# Designing a minibinder for a DUF4154 domain

How can a small helical protein grip a surface where greasy methionine and phenylalanine side chains lie among arginines, lysines and exposed backbone? Covering nonpolar atoms is favorable, but any polar group buried with them needs a partner to replace the water it loses. This is the problem posed by our target, a DUF4154 domain-containing protein from Caulobacteraceae.

Target sequence: MLAGFSPVQAGDGAREIQVATRTLSFLDGGPTGKVVFAIVFDPSKPASVAEKDQVMAALGSGMAASGVTVVGKPVDISALSSAGDAGALYLTRGVNYAAAGAYAKSKKMLSISSDMACVQSGACVMSVAATPKVEIVVNSATAAAIGARFKAAFKMMIREI

Starting binder, 63 residues: MTQEERILAEARALYRRVPTASDGGLREIKRQMHEATAGFGSVAAYLKVFDIIDDVDAELARQ

In silico complex, binder last:
Amino acid sequence: MLAGFSPVQAGDGAREIQVATRTLSFLDGGPTGKVVFAIVFDPSKPASVAEKDQVMAALGSGMAASGVTVVGKPVDISALSSAGDAGALYLTRGVNYAAAGAYAKSKKMLSISSDMACVQSGACVMSVAATPKVEIVVNSATAAAIGARFKAAFKMMIREI
Amino acid sequence: MTQEERILAEARALYRRVPTASDGGLREIKRQMHEATAGFGSVAAYLKVFDIIDDVDAELARQ
């Protein structure tokens, strides 16, 4: 009876953070070794809390890909300064994207979401969908605002808006 | 050859053309990469393309 619920891979954050982690090696001047992602959530939004929990579980004690190890730090949207010197913000669904995006821009931080609305609004540098297929969208103006540049190989795999 | 293996082989061949492509060539390579990788059925399969890119980059750096 344990087989459990296996919904179609709708965005619970776990696969999206796996994709995001893998992409970091393509960022020019990007992190090597351990990097902290602030997993930004709104405790008043059940979907945001659920995604934060799934992302934190997927990251575990650290998720390694291509010379980078991502460690998650949950950060309440009401206390964004607690992100400290995190290397990036991961914005869970339902948080105030404009507020978190403005914070990320002011700190020259990469901002990532599983919600395409974030990248489309310009609040996120990148949004990642993992289902039904992987799609990575980068907002060129937002990337430029934080001085983020991606290697040519990565540009072959993404949609730039 | 499985569909996954065929897609990965196509992606490798496409990516090897990137260093010498014109701007128009890059747009065509990008179109073909997106078309090829749309056939993957999992995140794990898709992510192998990034590993291929790393492998090809390392190969080219040794030349």

The structures here are computed, so every effect on binding is a prediction rather than a measurement. Each mutant is compared with the parent sequence, meaning the best design so far.

## 1. M33K

Is M33K predicted to be the better binder?

Result: No, it is predicted to be far worse. Met33, in binder helix 2, only grazes target Met156 and Met157. Lysine packs against Met157, but binder His34 loses its hold on the Met156 backbone and on Ile158. A charge beside these methionines is probably costly.

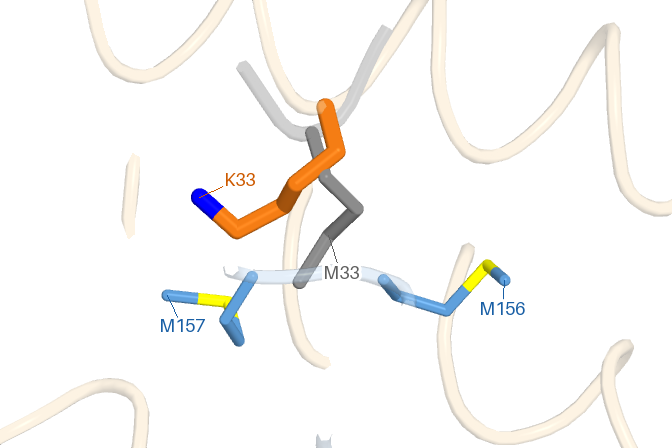
M33K near target Met156 and Met157, with the old side chain gray, the new one orange and target residues blue. Dashes in these pictures mark polar contacts in a single prediction; only those that persist from model to model count as bonds in the text.

## 2. K30Y

Is K30Y tolerated without loss of affinity?

Result: No, predicted affinity drops. Lys30, in helix 2, hydrogen-bonds to the backbone of target Lys155 and Ile158, lies against Met156 and forms a salt bridge with Glu160. Tyrosine touches Ala153 and Met156, but this packing apparently cannot replace the polar contacts.

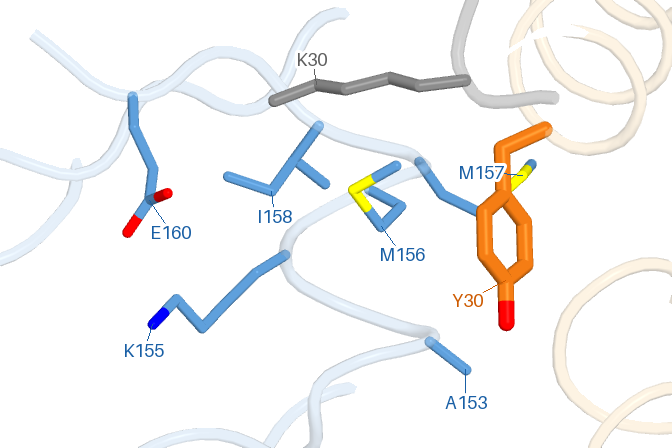
K30Y with target Ala153, Lys155, Met156, Ile158 and Glu160.

## 3. I29F

If we make I29F, do we lose affinity?

Result: Yes, modeled affinity falls sharply. Both side chains at this helix 2 position rest on target Met156, so the contacts do not explain the loss. The ring may fit poorly within the binder itself.

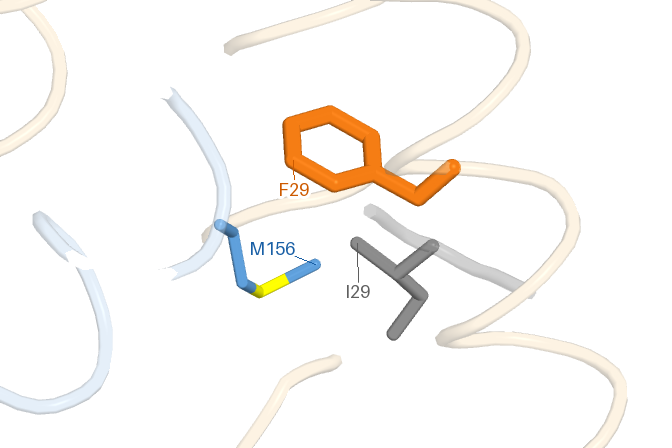
I29F beside target Met156.

## 4. V49I

Does V49I make a better binder?

Result: No, it is predicted to be comparable. Valine and isoleucine both reach target Met157 from helix 3. Binder Tyr15 gains contacts while Val18 loses Met156, with no clear net benefit, so Val49 stays.

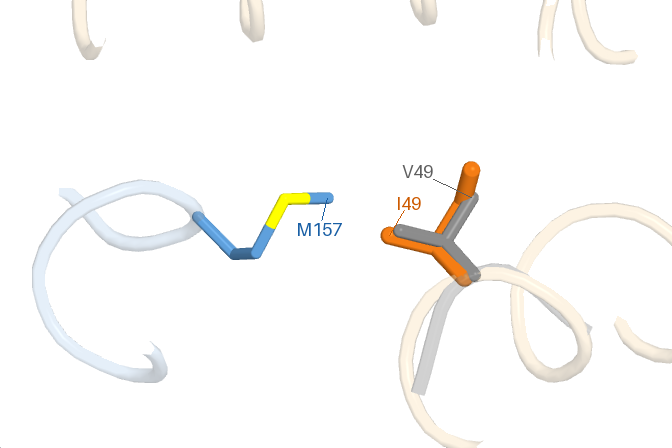
V49I beside target Met157.

## 5. K30T, V43I and I53S

Are K30T, V43I and I53S tolerated together?

Result: No, much of the predicted affinity is lost. Thr30 keeps only the lysine's contact with target Met156. In helix 3, Ile43 adds Ala130 to valine's partners, Arg15 and Val134, while Ser53 keeps Phe26 but gives up Ala153 and Met157. The losses at 30 and 53 are plausible causes, though neither is isolated.

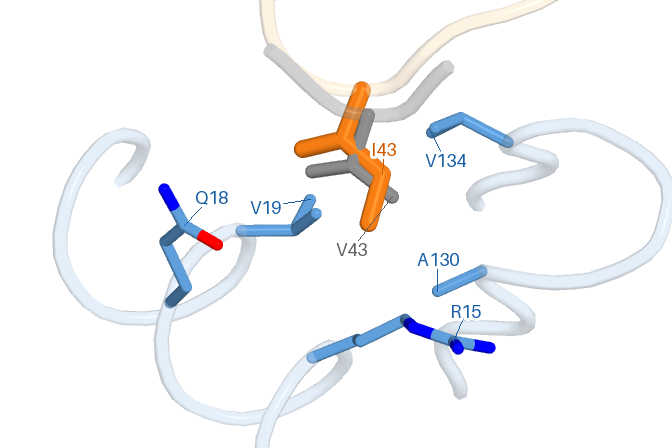
V43I with target Arg15, Gln18, Val19, Ala130 and Val134.

## 6. F50W

Does F50W cost us affinity?

Result: No, computed affinity holds about steady. Phe50, in helix 3, sits among target Arg22, Phe26, Ile136, Phe154 and Met157. Tryptophan trades Ile136 for Thr23 and keeps the backbone hydrogen bond to Arg22. The larger ring seems to fit without helping, and the parent sequence is retained.

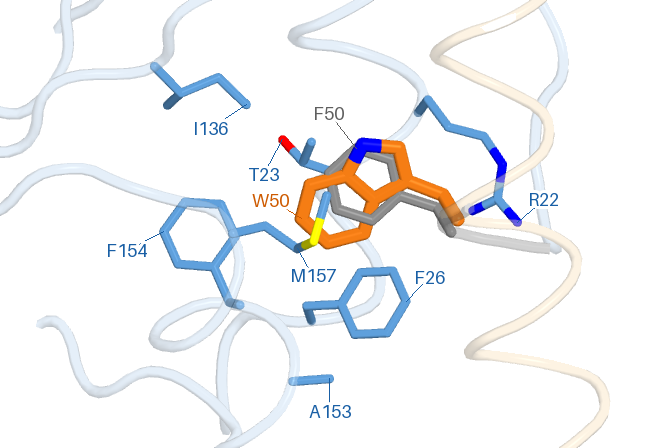
F50W among target Arg22, Thr23, Phe26, Ile136, Phe154 and Met157.

## 7. I53P

Is the I53P mutant predicted to bind better?

Result: No, it is predicted to be worse. Ile53 covers target Phe26, Ala153 and Met157, whereas proline reaches only Ala153. Proline also lacks the backbone NH that helices rely on, which may explain why neighboring binder Asp54 loses its salt bridge to target Arg22.

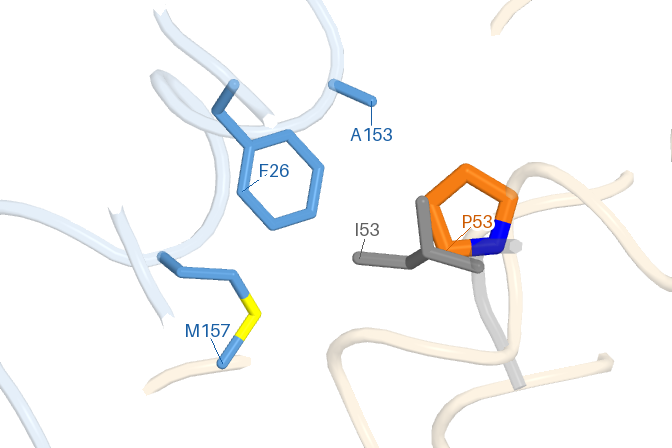
I53P with target Phe26, Ala153 and Met157.

## 8. V18I, I29K and I53V

Can the binder take V18I, I29K and I53V without losing affinity?

Result: No, the predicted loss is large. Position 18, in helix 1, lets go of target Met156, and Lys29 only brushes it. Val53 keeps isoleucine's partners, but binder Lys30 and His34 lose backbone hydrogen bonds to the target. Poorer coverage of Met156 is a likely cause, though no single mutation can be blamed.

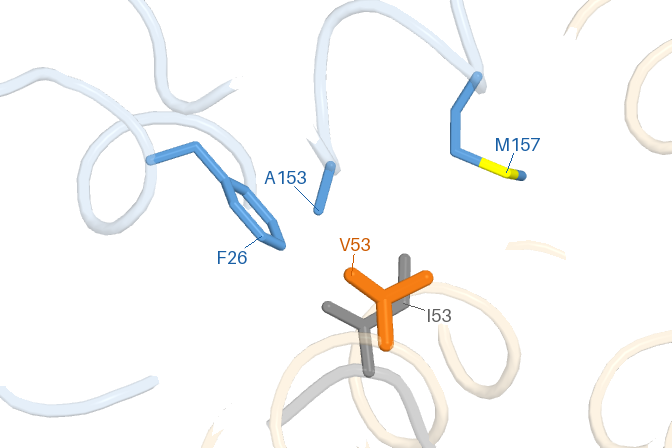
I53V with target Phe26, Ala153 and Met157.

## 9. H34V

If we make H34V, does affinity suffer?

Result: Yes, modeled affinity falls. His34, in helix 2, hydrogen-bonds to the backbone of target Met156 and Ile158 and leans on Ile158. Valine's short, nonpolar side chain hardly reaches Met156 and cannot make those bonds, which probably accounts for the drop.

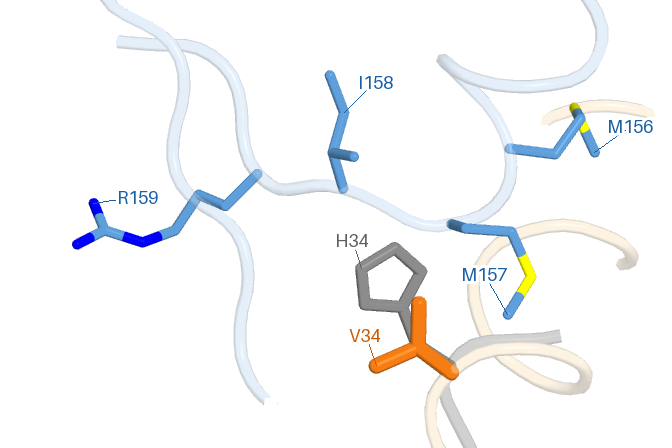
H34V near target Met156, Met157, Ile158 and Arg159.

## 10. A38V

Is A38V expected to improve binding?

Result: No, it is predicted to be worse. Both residues at this helix 2 position merely skim target Lys133, so the contacts offer no explanation. Valine's weaker preference for helices may contribute.

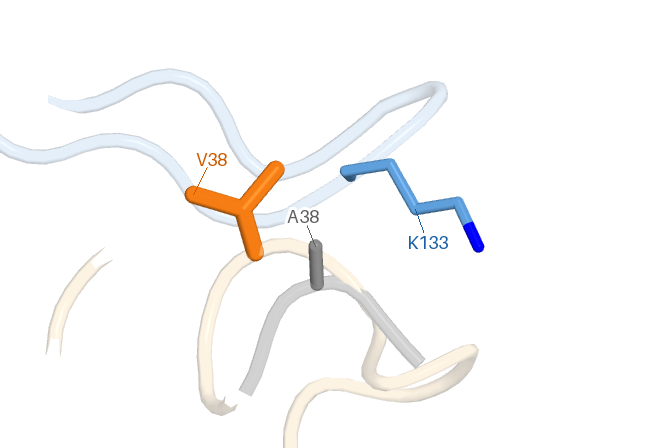
A38V near target Lys133.

## 11. I29M, Y46F and D54P

Is affinity preserved with I29M, Y46F and D54P?

Result: No, predicted affinity drops steeply. Met29 still touches target Met156. In helix 3, Phe46 keeps Val134 and Met157 but lacks tyrosine's hydrogen bond to the Met157 backbone. Pro54 forfeits aspartate's salt bridge to Arg22 and hydrogen bond to Ser66, and may bend the helix. These effects cannot be separated here.

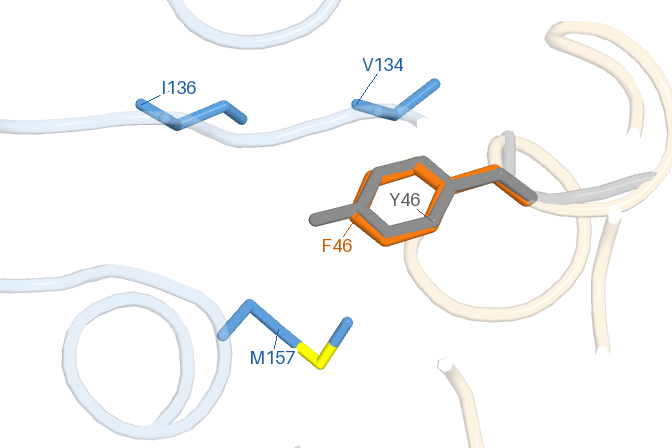
Y46F with target Val134, Ile136 and Met157.

## 12. I53L

Do we lose affinity with I53L?

Result: No, we are predicted to gain it. Leucine keeps target Ala153 and Met157 but leaves Phe26. Meanwhile, binder Tyr15 picks up Met156 and a hydrogen bond to the Ala153 backbone, and Met33 settles against Met157. Leucine's shape and liking for helices may seat the binder better. This mutant becomes the parent sequence.

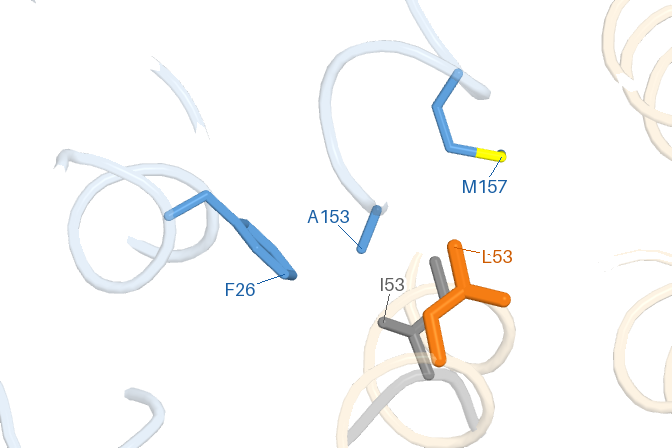
I53L with target Phe26, Ala153 and Met157.

## 13. L47D

Does L47D give the better binder?

Result: No, it is predicted to be worse. From helix 3, Leu47 lies across target Gln18, Val19 and Arg22. Aspartate gains a salt bridge to Arg22 but abandons Gln18 and Val19. Nonpolar coverage seems to be worth more here than another charge pair.

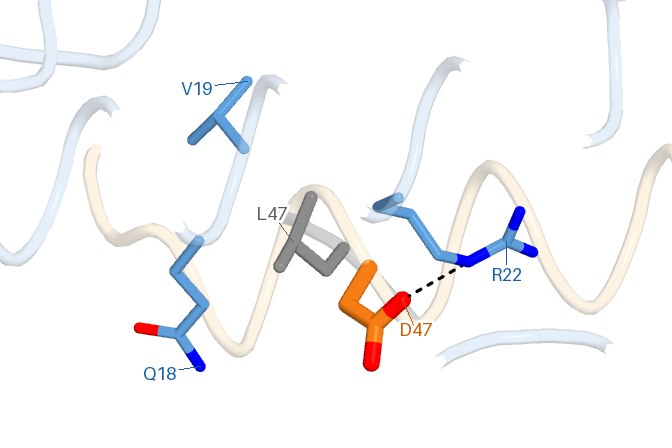
L47D with target Gln18, Val19 and Arg22.

## 14. H34Y, Y46R and F50P

Does the interface tolerate H34Y, Y46R and F50P?

Result: No, predicted binding is far worse, and the mutant cannot be placed on the target with confidence. All three original residues touch target Met157 in the parent sequence. Replacing them together, with a proline entering helix 3, plausibly dismantles the center of the interface, but the new contacts are unknown.

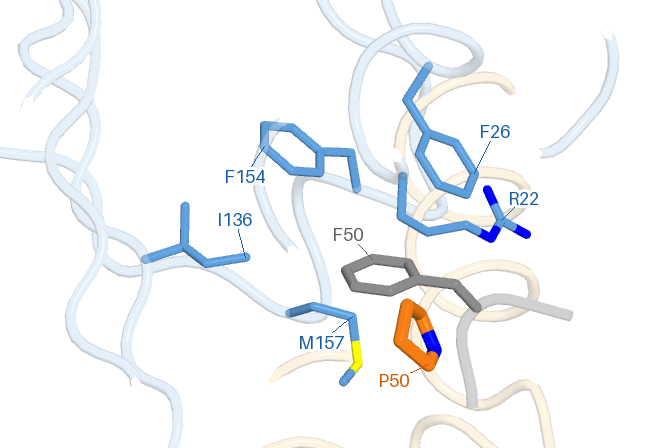
F50P laid onto the earlier design's pose, with target Arg22, Phe26, Ile136, Phe154 and Met157.

## 15. H34E

If we make H34E, do we give up affinity?

Result: Yes, computed affinity falls. Glutamate makes no lasting target contact, losing histidine's bond to the Met156 backbone and its packing on Met157 and Ile158. Binder Lys30 also loses its salt bridge to Glu160. Like valine, charged glutamate cannot donate a side-chain hydrogen bond, which may be part of what this position needs.

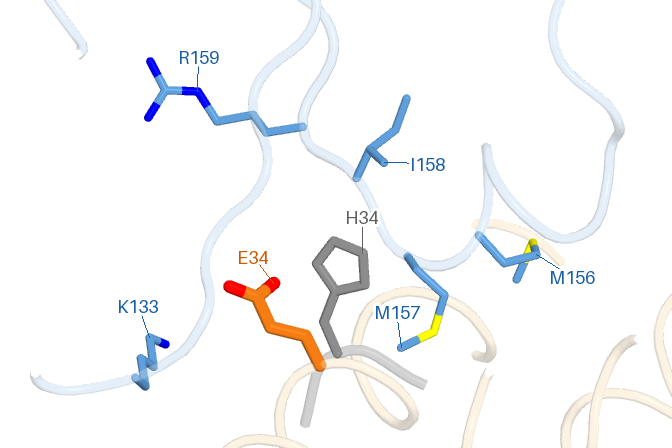
H34E with target Lys133, Met156, Met157, Ile158 and Arg159.

## 16. F50Y

Is F50Y predicted to bind more tightly?

Result: No, it is predicted to be comparable. Tyrosine keeps phenylalanine's contacts except for target Ile136, and its hydroxyl finds no target hydrogen bond. As with tryptophan, an aromatic ring seems sufficient. Phe50 stays.

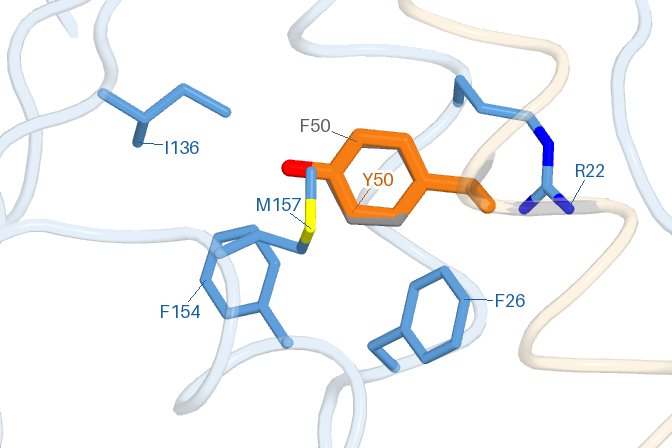
F50Y among target Arg22, Phe26, Ile136, Phe154 and Met157.

## 17. Y15I

Is Y15I tolerated without loss of affinity?

Result: Yes, and predicted affinity even improves. At this helix 1 position, isoleucine drops tyrosine's hydrogen bond to the target Ala153 backbone but still packs against Ala153 and Met156. Binder Val18 gains Ala152, and Leu26 and Met33 close on Met156, although a few contacts elsewhere fade. Closer nonpolar packing may outweigh the lost bond. Y15I joins I53L in the parent sequence.

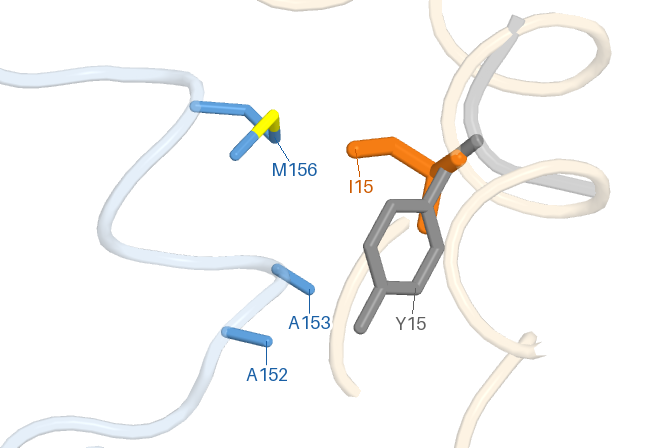
Y15I with target Ala152, Ala153 and Met156.

## 18. I15F, T37L and F40L

If we make I15F, T37L and F40L, do we lose affinity?

Result: No, modeled affinity rises. Phe15 keeps target Ala153 and exchanges Met156 for Met157. In helix 2, Leu37 packs against Met157, which threonine only grazed. Loop residue 40, previously without a stable contact, makes a backbone hydrogen bond to Lys133, and binder Asp57 pairs with target Lys151. Fuller enclosure of Met157 may help, but the credit belongs to the set, and all three are carried forward.

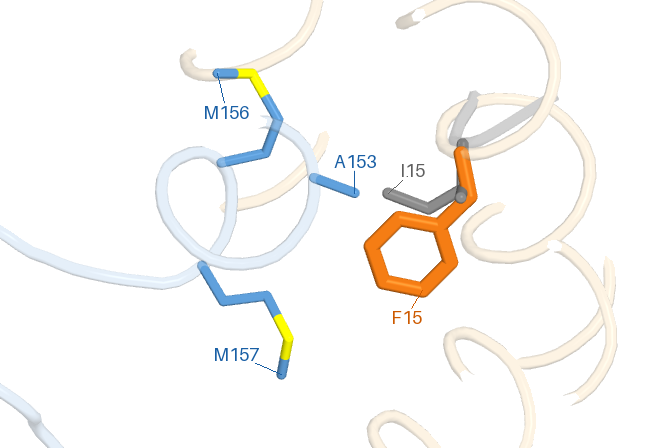
I15F with target Ala153, Met156 and Met157.

## 19. A38D, F50D and D57Q

Do A38D, F50D and D57Q make a better binder?

Result: No, this mutant is predicted to be worse. Asp38 replaces a backbone hydrogen bond to target Lys133 with a salt bridge, while Gln57, in helix 3, gives up the salt bridge to Lys151. Asp50 still touches Arg22 and Phe26 but loses Phe154, Met157 and the backbone bond to Arg22. Putting a charge in the ring's place is a likely cause, though it is not tested alone.

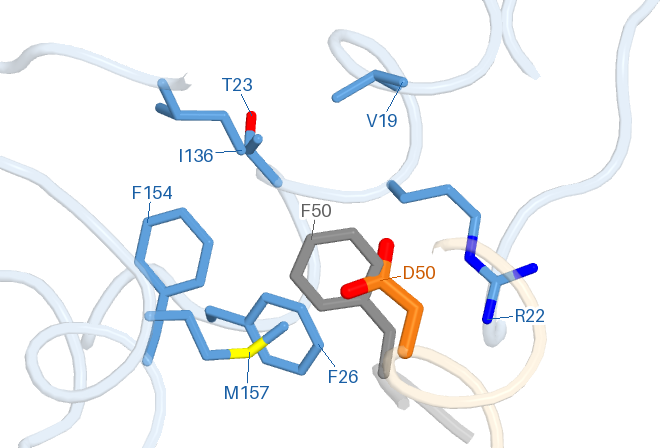
F50D with target Val19, Arg22, Thr23, Phe26, Ile136, Phe154 and Met157.

## What this target wants from a binder

The best design is mutant 18, which differs from the start by Y15F, T37L, F40L and I53L. It is predicted to bind far better, with a confidently modeled interface.

Final sequence: MTQEERILAEARALFRRVPTASDGGLREIKRQMHEALAGLGSVAAYLKVFDILDDVDAELARQ

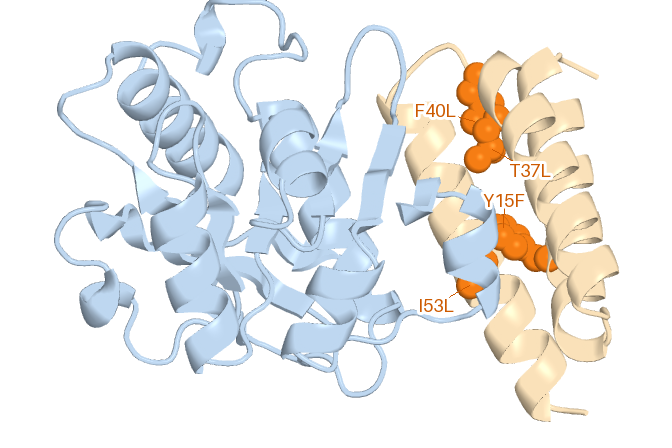
The final complex, with the target pale blue, the binder pale orange and side chains that differ from the start as orange spheres.

The predictions favor a nonpolar collar around target Ala153, Met156 and Met157, built from binder Phe15, Val18, Leu26, Ile29, Met33, Leu37, Val49 and Leu53. Shape matters: leucine outperforms isoleucine at 53, and isoleucine outperforms phenylalanine at 29. Beside the collar, they favor an aromatic ring at 50, facing target Phe26 and Phe154, and leucine at 47, covering Gln18 and Val19.

They also favor keeping the hydrogen-bond donors Lys30 and His34, which engage the target backbone between Lys155 and Ile158. Binder Tyr46 bonds to the same stretch, although its role is never isolated. Salt bridges complete the modeled interface, joining binder Lys30 to target Glu160, Asp51 and Asp54 to Arg22, and Asp57 to Lys151.

The predictions argue against charges at nonpolar positions such as 33 and 47, even when a salt bridge results, and against proline in helix 3 or valine at 38.